Minibinder variants against ribosomal protein uL10

The binder covers a largely hydrophobic surface of large ribosomal subunit protein uL10, where helices rich in leucine and valine lie beside loops and strands bearing a few acidic side chains.

Target sequence: MSLSIDQKKTVVTEVTQMLSAAQAAVLAEYRGLTVAQITELRTEARNLGVDVRVVKNTLARRCVADSNFECLTDHFTGPLMISSSEDPVAVAKLVSKFAKDNEELKITIGAMNGDLLDISAIQALAKLPGREELLATLVGTMAAPMTKLVQTLNEVPSKFVRTLAAVRDSRPDEQAA

Starting binder, 69 residues in two helices: SFRGRVLALMERLRIEHEQNQAMLQRMVEAAEAEGGEDGEREVRALRKSMNVADIQYRAFQMQLTKFLQ

Co-folded model of the target and the binder:
Amino acid sequence: MSLSIDQKKTVVTEVTQMLSAAQAAVLAEYRGLTVAQITELRTEARNLGVDVRVVKNTLARRCVADSNFECLTDHFTGPLMISSSEDPVAVAKLVSKFAKDNEELKITIGAMNGDLLDISAIQALAKLPGREELLATLVGTMAAPMTKLVQTLNEVPSKFVRTLAAVRDSRPDEQAA
Amino acid sequence: SFRGRVLALMERLRIEHEQNQAMLQRMVEAAEAEGGEDGEREVRALRKSMNVADIQYRAFQMQLTKFLQ
């Protein structure tokens, strides 16, 4: 064993706490990343509020066993890195962008609220506006940005979105009195 | 108000999501009725689109809910 029993208990406690605070987590293969690449990833993760951790799979399975991430149990194969956050969009954006720029990082699977996320679902989450863009839209300009936000949902025809936007202009003031 | 705008957007997203899911479900039922290899392939593609849209919707709602806290 490379870790003592006390060190293993500490790792399990820390990762369990990390995951208990998270809404989403993504597993990625990290073999081949340099120390410089890992440092860059951790820096960007900190900026986005994403926790990044490398955990031995036997310990990782313990960490997810009684949580919303239990669906990940059978997906801990090979050396994996766990990225997690309260913001599922932030996790998806971080890992998708980093994997695009660094071929050594290979996304395997994710989870959100007990459901598995395949690579296409993670990429779809990455397309959503981040927290800062969403806040700016809600505070600043109203009609056109809200229509755009609704249109970022999957590639279903957008004529329905225009109907919902028109409802705002059809709300009369009280008139029956 | 800011809170009122967040709640309005959440309700608009919910209504659109429900209607989009219902439309996709009808397309699944039509593809199932056609059957065969083409029908089965279409069902898988439609169910994937339904799942991806649902994931995006839930994540979007989670982000919006945090602004109400």

All structures and outcomes here come from a model's predictions of each variant's interface, and none is measured.

1. The mutant has isoleucine in place of Val52, a helix 2 residue that grazes target Ala124. It ranks better than the start and becomes the current lead. Ile52 rests against target Ser120, and binder Met23 gains contact with target Leu164. The extra carbon probably fills spare room.

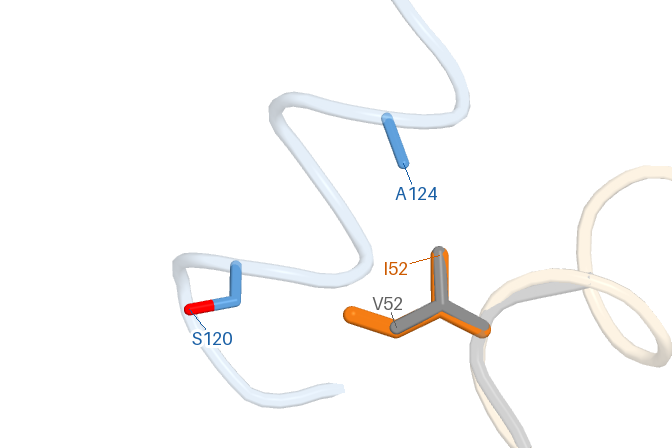
Isoleucine (orange) in place of Val52 (gray), with target Ser120 and Ala124 (blue). The close-ups each come from a single predicted structure, whose polar contacts are dashed; only those that persist from model to model count as bonds in the text.

2. Tryptophan goes in place of Leu9, which meets target Met146 from helix 1, and phenylalanine in place of Leu46, which meets target Phe160 from helix 2. The ranking hardly moves, so neither swap is kept. Trp9 reaches target Leu134, Thr137 and Leu138, but Phe46 has no stable partner, and binder Arg12 and Leu13 lose contacts around target Val150. Gains and losses may cancel.

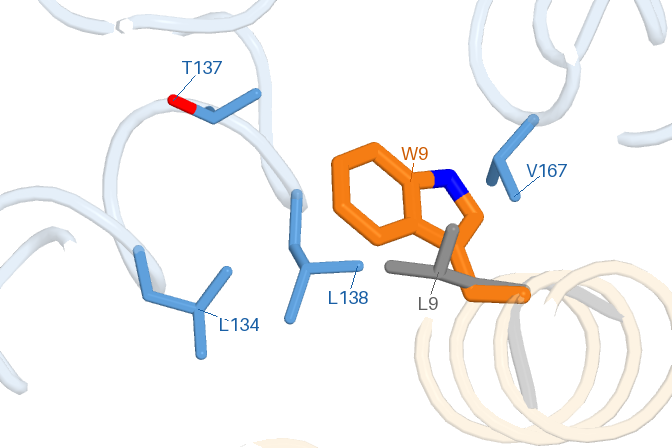
Tryptophan in place of Leu9, with target Leu134, Thr137, Leu138 and Val167.

3. Helix 2 takes arginine in place of Gln56 and asparagine in place of Phe67. Gln56 hydrogen-bonds to the backbone of target Ala124 and touches Leu128, while Phe67 lies against target Arg131, Leu134, Leu135 and Leu138. The mutant is predicted to bind far more weakly and is dropped. Arg56 bonds to the backbone of target Thr152 instead, and Asn67 only skims the leucines. Lost hydrophobic burial is a plausible cause, though neither swap is isolated.

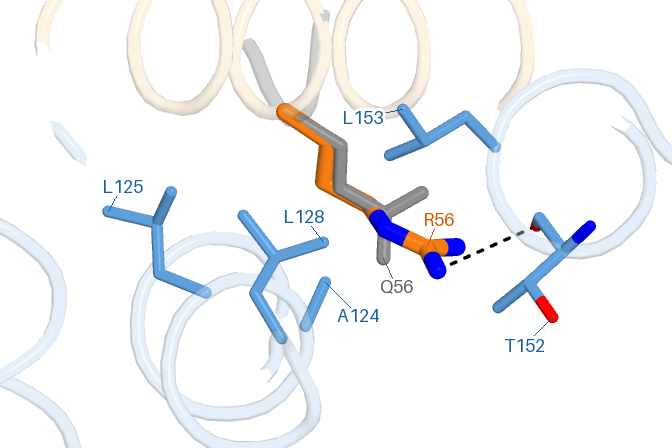
Arginine in place of Gln56, with target Ala124, Leu128 and Thr152.

4. This mutant carries alanine in place of Glu16 on helix 1 and glutamine in place of Ser49 on helix 2. Glu16 touches target Val150 and hydrogen-bonds to Asn154, and Ser49 brushes target Pro157 and Phe160. The pair is predicted to be advantageous, and both join the current lead. Ala16 makes little contact, while Gln49 settles against target Pro157. Either the added packing or the removal of a charge beside a nonpolar residue could help.

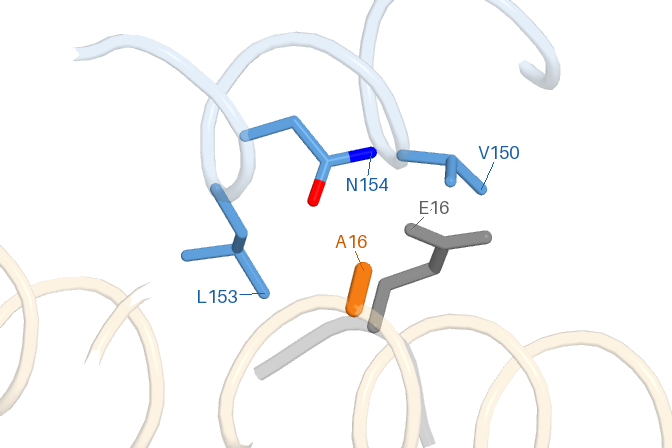
Alanine in place of Glu16, with target Val150, Leu153 and Asn154.

5. Asparagine stands in place of Phe2, which covers target Leu135, Leu138 and Val139 from the start of helix 1. The swap is predicted to be severely damaging and is discarded. Asn2 only grazes target Met142, and new contacts elsewhere do not compensate. A small amide seems a poor substitute for a ring on this hydrophobic patch.

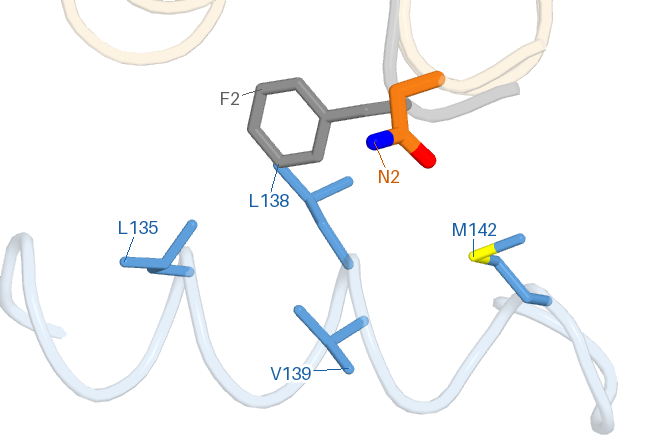
Asparagine in place of Phe2, with target Leu135, Leu138, Val139 and Met142.

6. Helix 2 receives lysine in place of Glu42, which lightly touches target Lys159. The swap is predicted to strengthen binding and enters the current lead. Lys42 has no consistent partner here, but binder Met27 and Leu46 pick up target Leu164 and Phe160, while binder Phe60 loses target Leu128. These contacts do not clearly explain why a positive charge helps near another lysine.

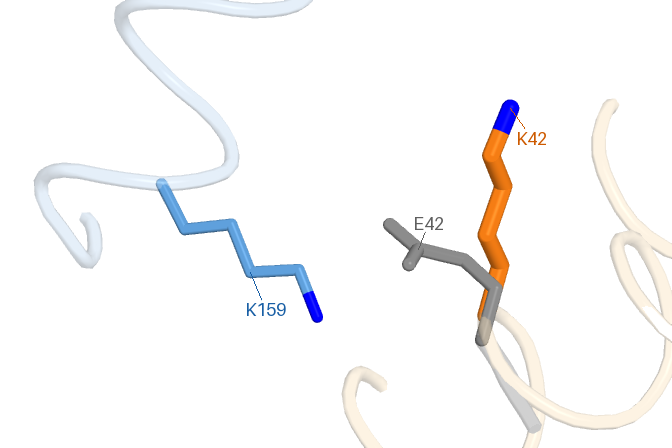
Lysine in place of Glu42, with target Lys159.

7. Alanine goes in place of Gln56, the residue bonded to the backbone of target Ala124. The mutant ranks worse, so glutamine stays. Ala56 still touches target Leu128 but cannot make the hydrogen bond, which likely accounts for the drop.

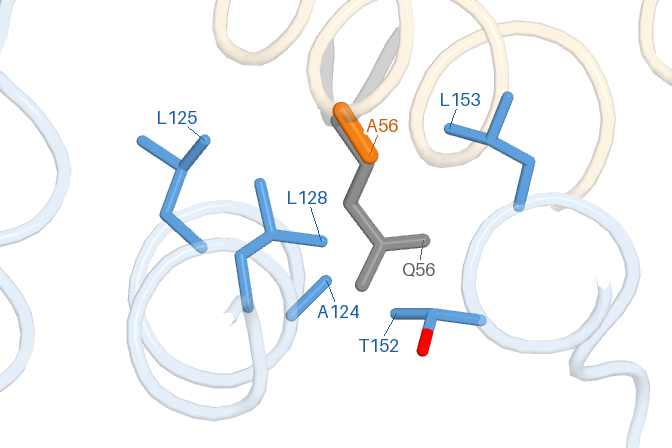
Alanine in place of Gln56, with target Ala124, Leu125 and Leu128.

8. The swap is leucine in place of Val6, which sits against target Leu138 on the face of binder helix 1. By the model, this mutant is far less likely to bind, and it is set aside. The pose shifts, Leu6 scarcely reaches Leu138, and binder Phe2, Arg5 and Leu9 all lose interactions. The longer side chain apparently keeps the helix from seating.

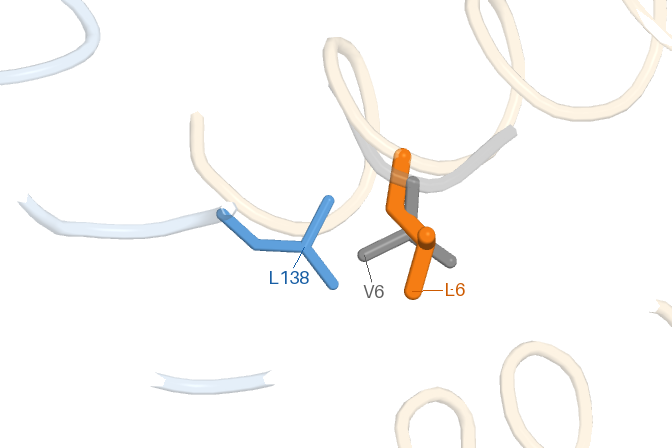
Leucine in place of Val6, with target Leu138.

9. Lysine appears in place of Gln49, which leans on target Pro157. The swap is predicted to be tolerated without benefit, and the current lead stands. Lys49 keeps the same contact, suggesting that the aliphatic stem matters more than the tip.

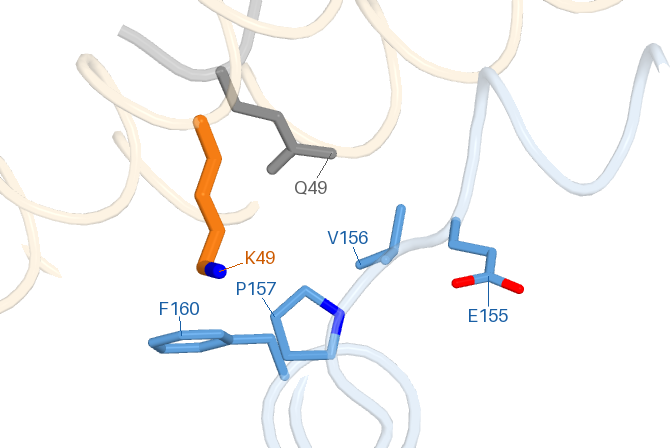
Lysine in place of Gln49, with target Glu155, Pro157 and Phe160.

10. The mutant has methionine in place of Ala59, which faces target Pro88 and Met112 from helix 2. It ranks far worse and is dropped. The model cannot place this binder reliably, so there are no contacts to interpret. Crowding in a tight space is one possibility.

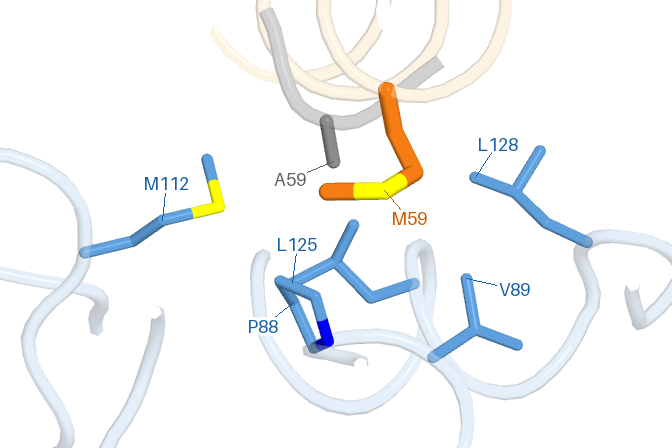
Methionine in place of Ala59, with target Pro88, Met112 and Leu125.

11. Helix 2 takes glutamine in place of Ala45, which touches target Phe160, and leucine in place of Phe60, which touches target Pro129, Leu134, Leu149 and Leu153. Predicted to bind more tightly, this mutant becomes the current lead. Gln45 stays on Phe160, Leu60 trades target Leu134 for Leu128, and binder Leu9, Arg26 and Met27 gain target Leu138, Val167 and Thr163, respectively. A smaller residue at 60 may let helix 1 settle closer, but the credit belongs to the pair.

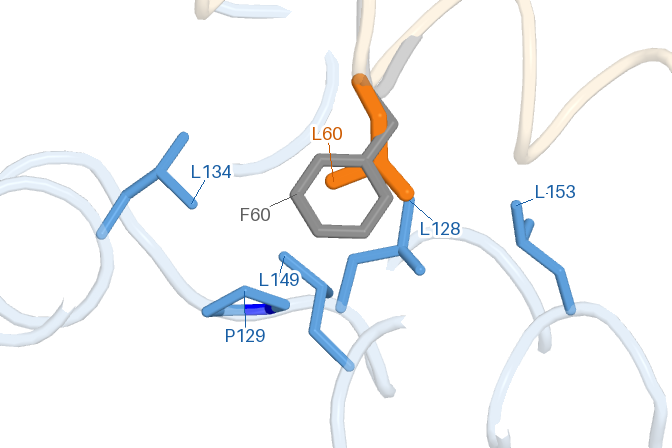
Leucine in place of Phe60, with target Leu128, Pro129, Leu134, Leu149 and Leu153.

12. Methionine goes in place of Phe67, whose ring spans target Arg131, Leu134, Leu135 and Leu138. Predicted binding is essentially unchanged, and phenylalanine stays. Met67 holds on to Leu134 and Leu135, so a flexible hydrophobic side chain seems sufficient here.

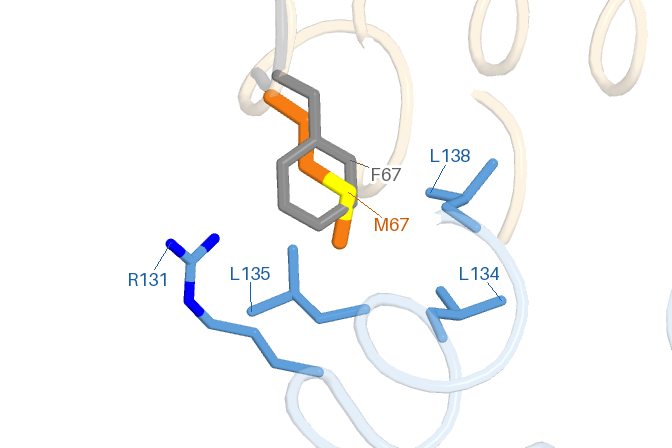
Methionine in place of Phe67, with target Arg131, Leu134, Leu135 and Leu138.

13. The swaps, both on helix 2, are phenylalanine in place of Gln45, next to target Phe160, and serine in place of Leu64, next to target Leu134. Together they are predicted to weaken binding and are not kept. Phe45 still meets Phe160, but Ser64 hardly reaches Leu134. Binder Arg26 and Met27 also lose contacts, although binder Lys48 gains a salt bridge to target Asp118. Thinner packing may be responsible, and either swap could contribute.

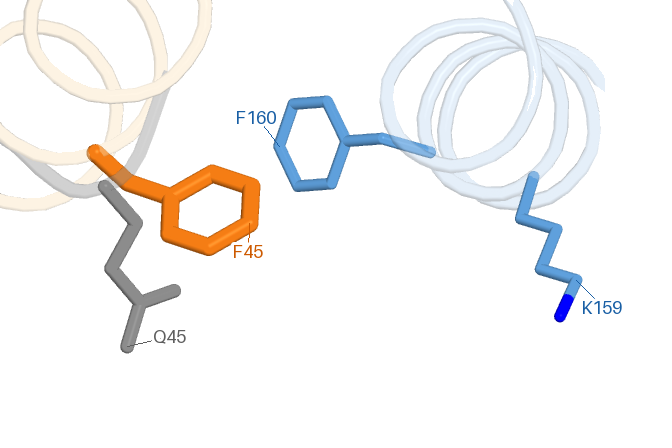
Phenylalanine in place of Gln45, with target Lys159 and Phe160.

14. This mutant has serine in place of Ala16, which grazes target Val150 and Asn154, and methionine in place of Gln63 on helix 2. Gln63 touches target Val89 and Leu134 and hydrogen-bonds to Asp87 and the Pro129 backbone. The mutant ranks about level with the current lead, which is retained. Ser16 bonds to target Asn154, while Met63 gives up the hydrogen bonds, keeps the packing and adds target Gly130. The effects may offset each other.

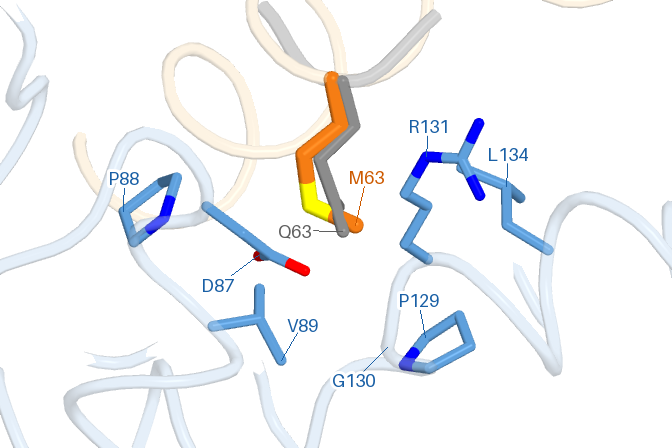
Methionine in place of Gln63, with target Asp87, Val89, Pro129, Gly130 and Leu134.

15. Isoleucine stands in place of Ala59, which now only brushes target Pro88, Val89, Met112, Leu125 and Leu128. The mutant ranks worse, and alanine stays. Ile59 presses on most of those residues, but binder Arg58 loses its salt bridge to target Asp115, and binder Gln63 loses target Val89 and Leu134. As may happen with methionine, bulk here seems to prop the helix away.

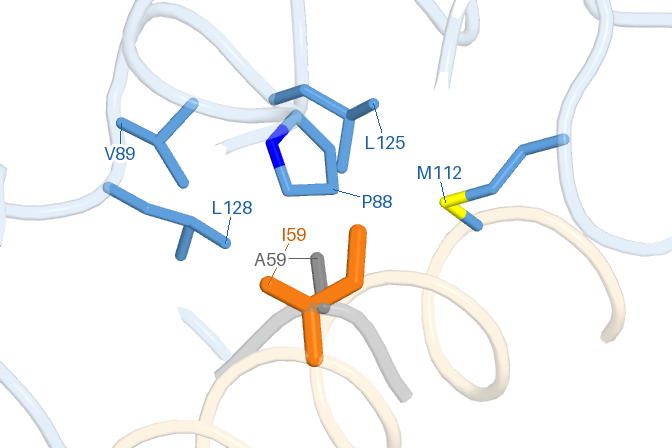
Isoleucine in place of Ala59, with target Pro88, Met112, Leu125 and Leu128.

The best design overall is mutant 11, which carries Ala16, Lys42, Gln45, Gln49, Ile52 and Leu60. It ranks far better than the start, and its interface is predicted with confidence.

Final sequence: SFRGRVLALMERLRIAHEQNQAMLQRMVEAAEAEGGEDGERKVRQLRKQMNIADIQYRALQMQLTKFLQ

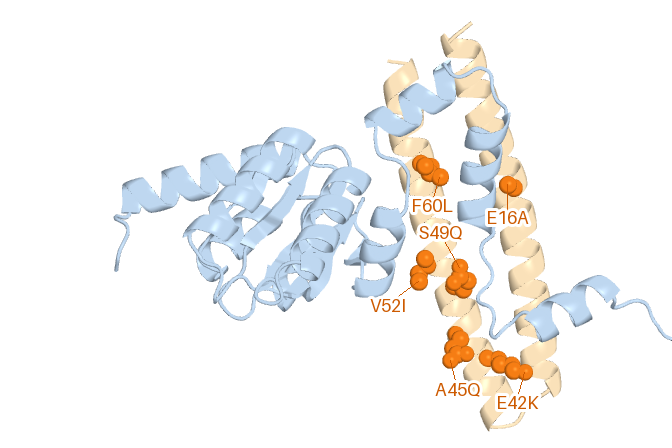
The final complex, with the target pale blue, the binder pale orange and the side chains that differ from the start as orange spheres.

Against this target, the predictions favor hydrophobic cover for the patch from Leu134 to Val139. On the binder, that means phenylalanine at 2, compact valine at 6, phenylalanine or methionine at 67, and probably leucine at 64. Along helix 2 they favor isoleucine at 52, a glutamine at 56 that bonds to the target backbone, a small residue at 59, and lysine over glutamate at 42, which touches target Phe160 in the final model. Ala16 with Gln49, and Gln45 with Leu60, are supported only as pairs. Binder Arg58 and Lys66 form modelled salt bridges with target Asp115 and Glu86, though no swap tests them. The predictions disfavor small polar residues at the hydrophobic anchors and extra bulk at 6 or 59, where a larger side chain can cost its neighbors their contacts.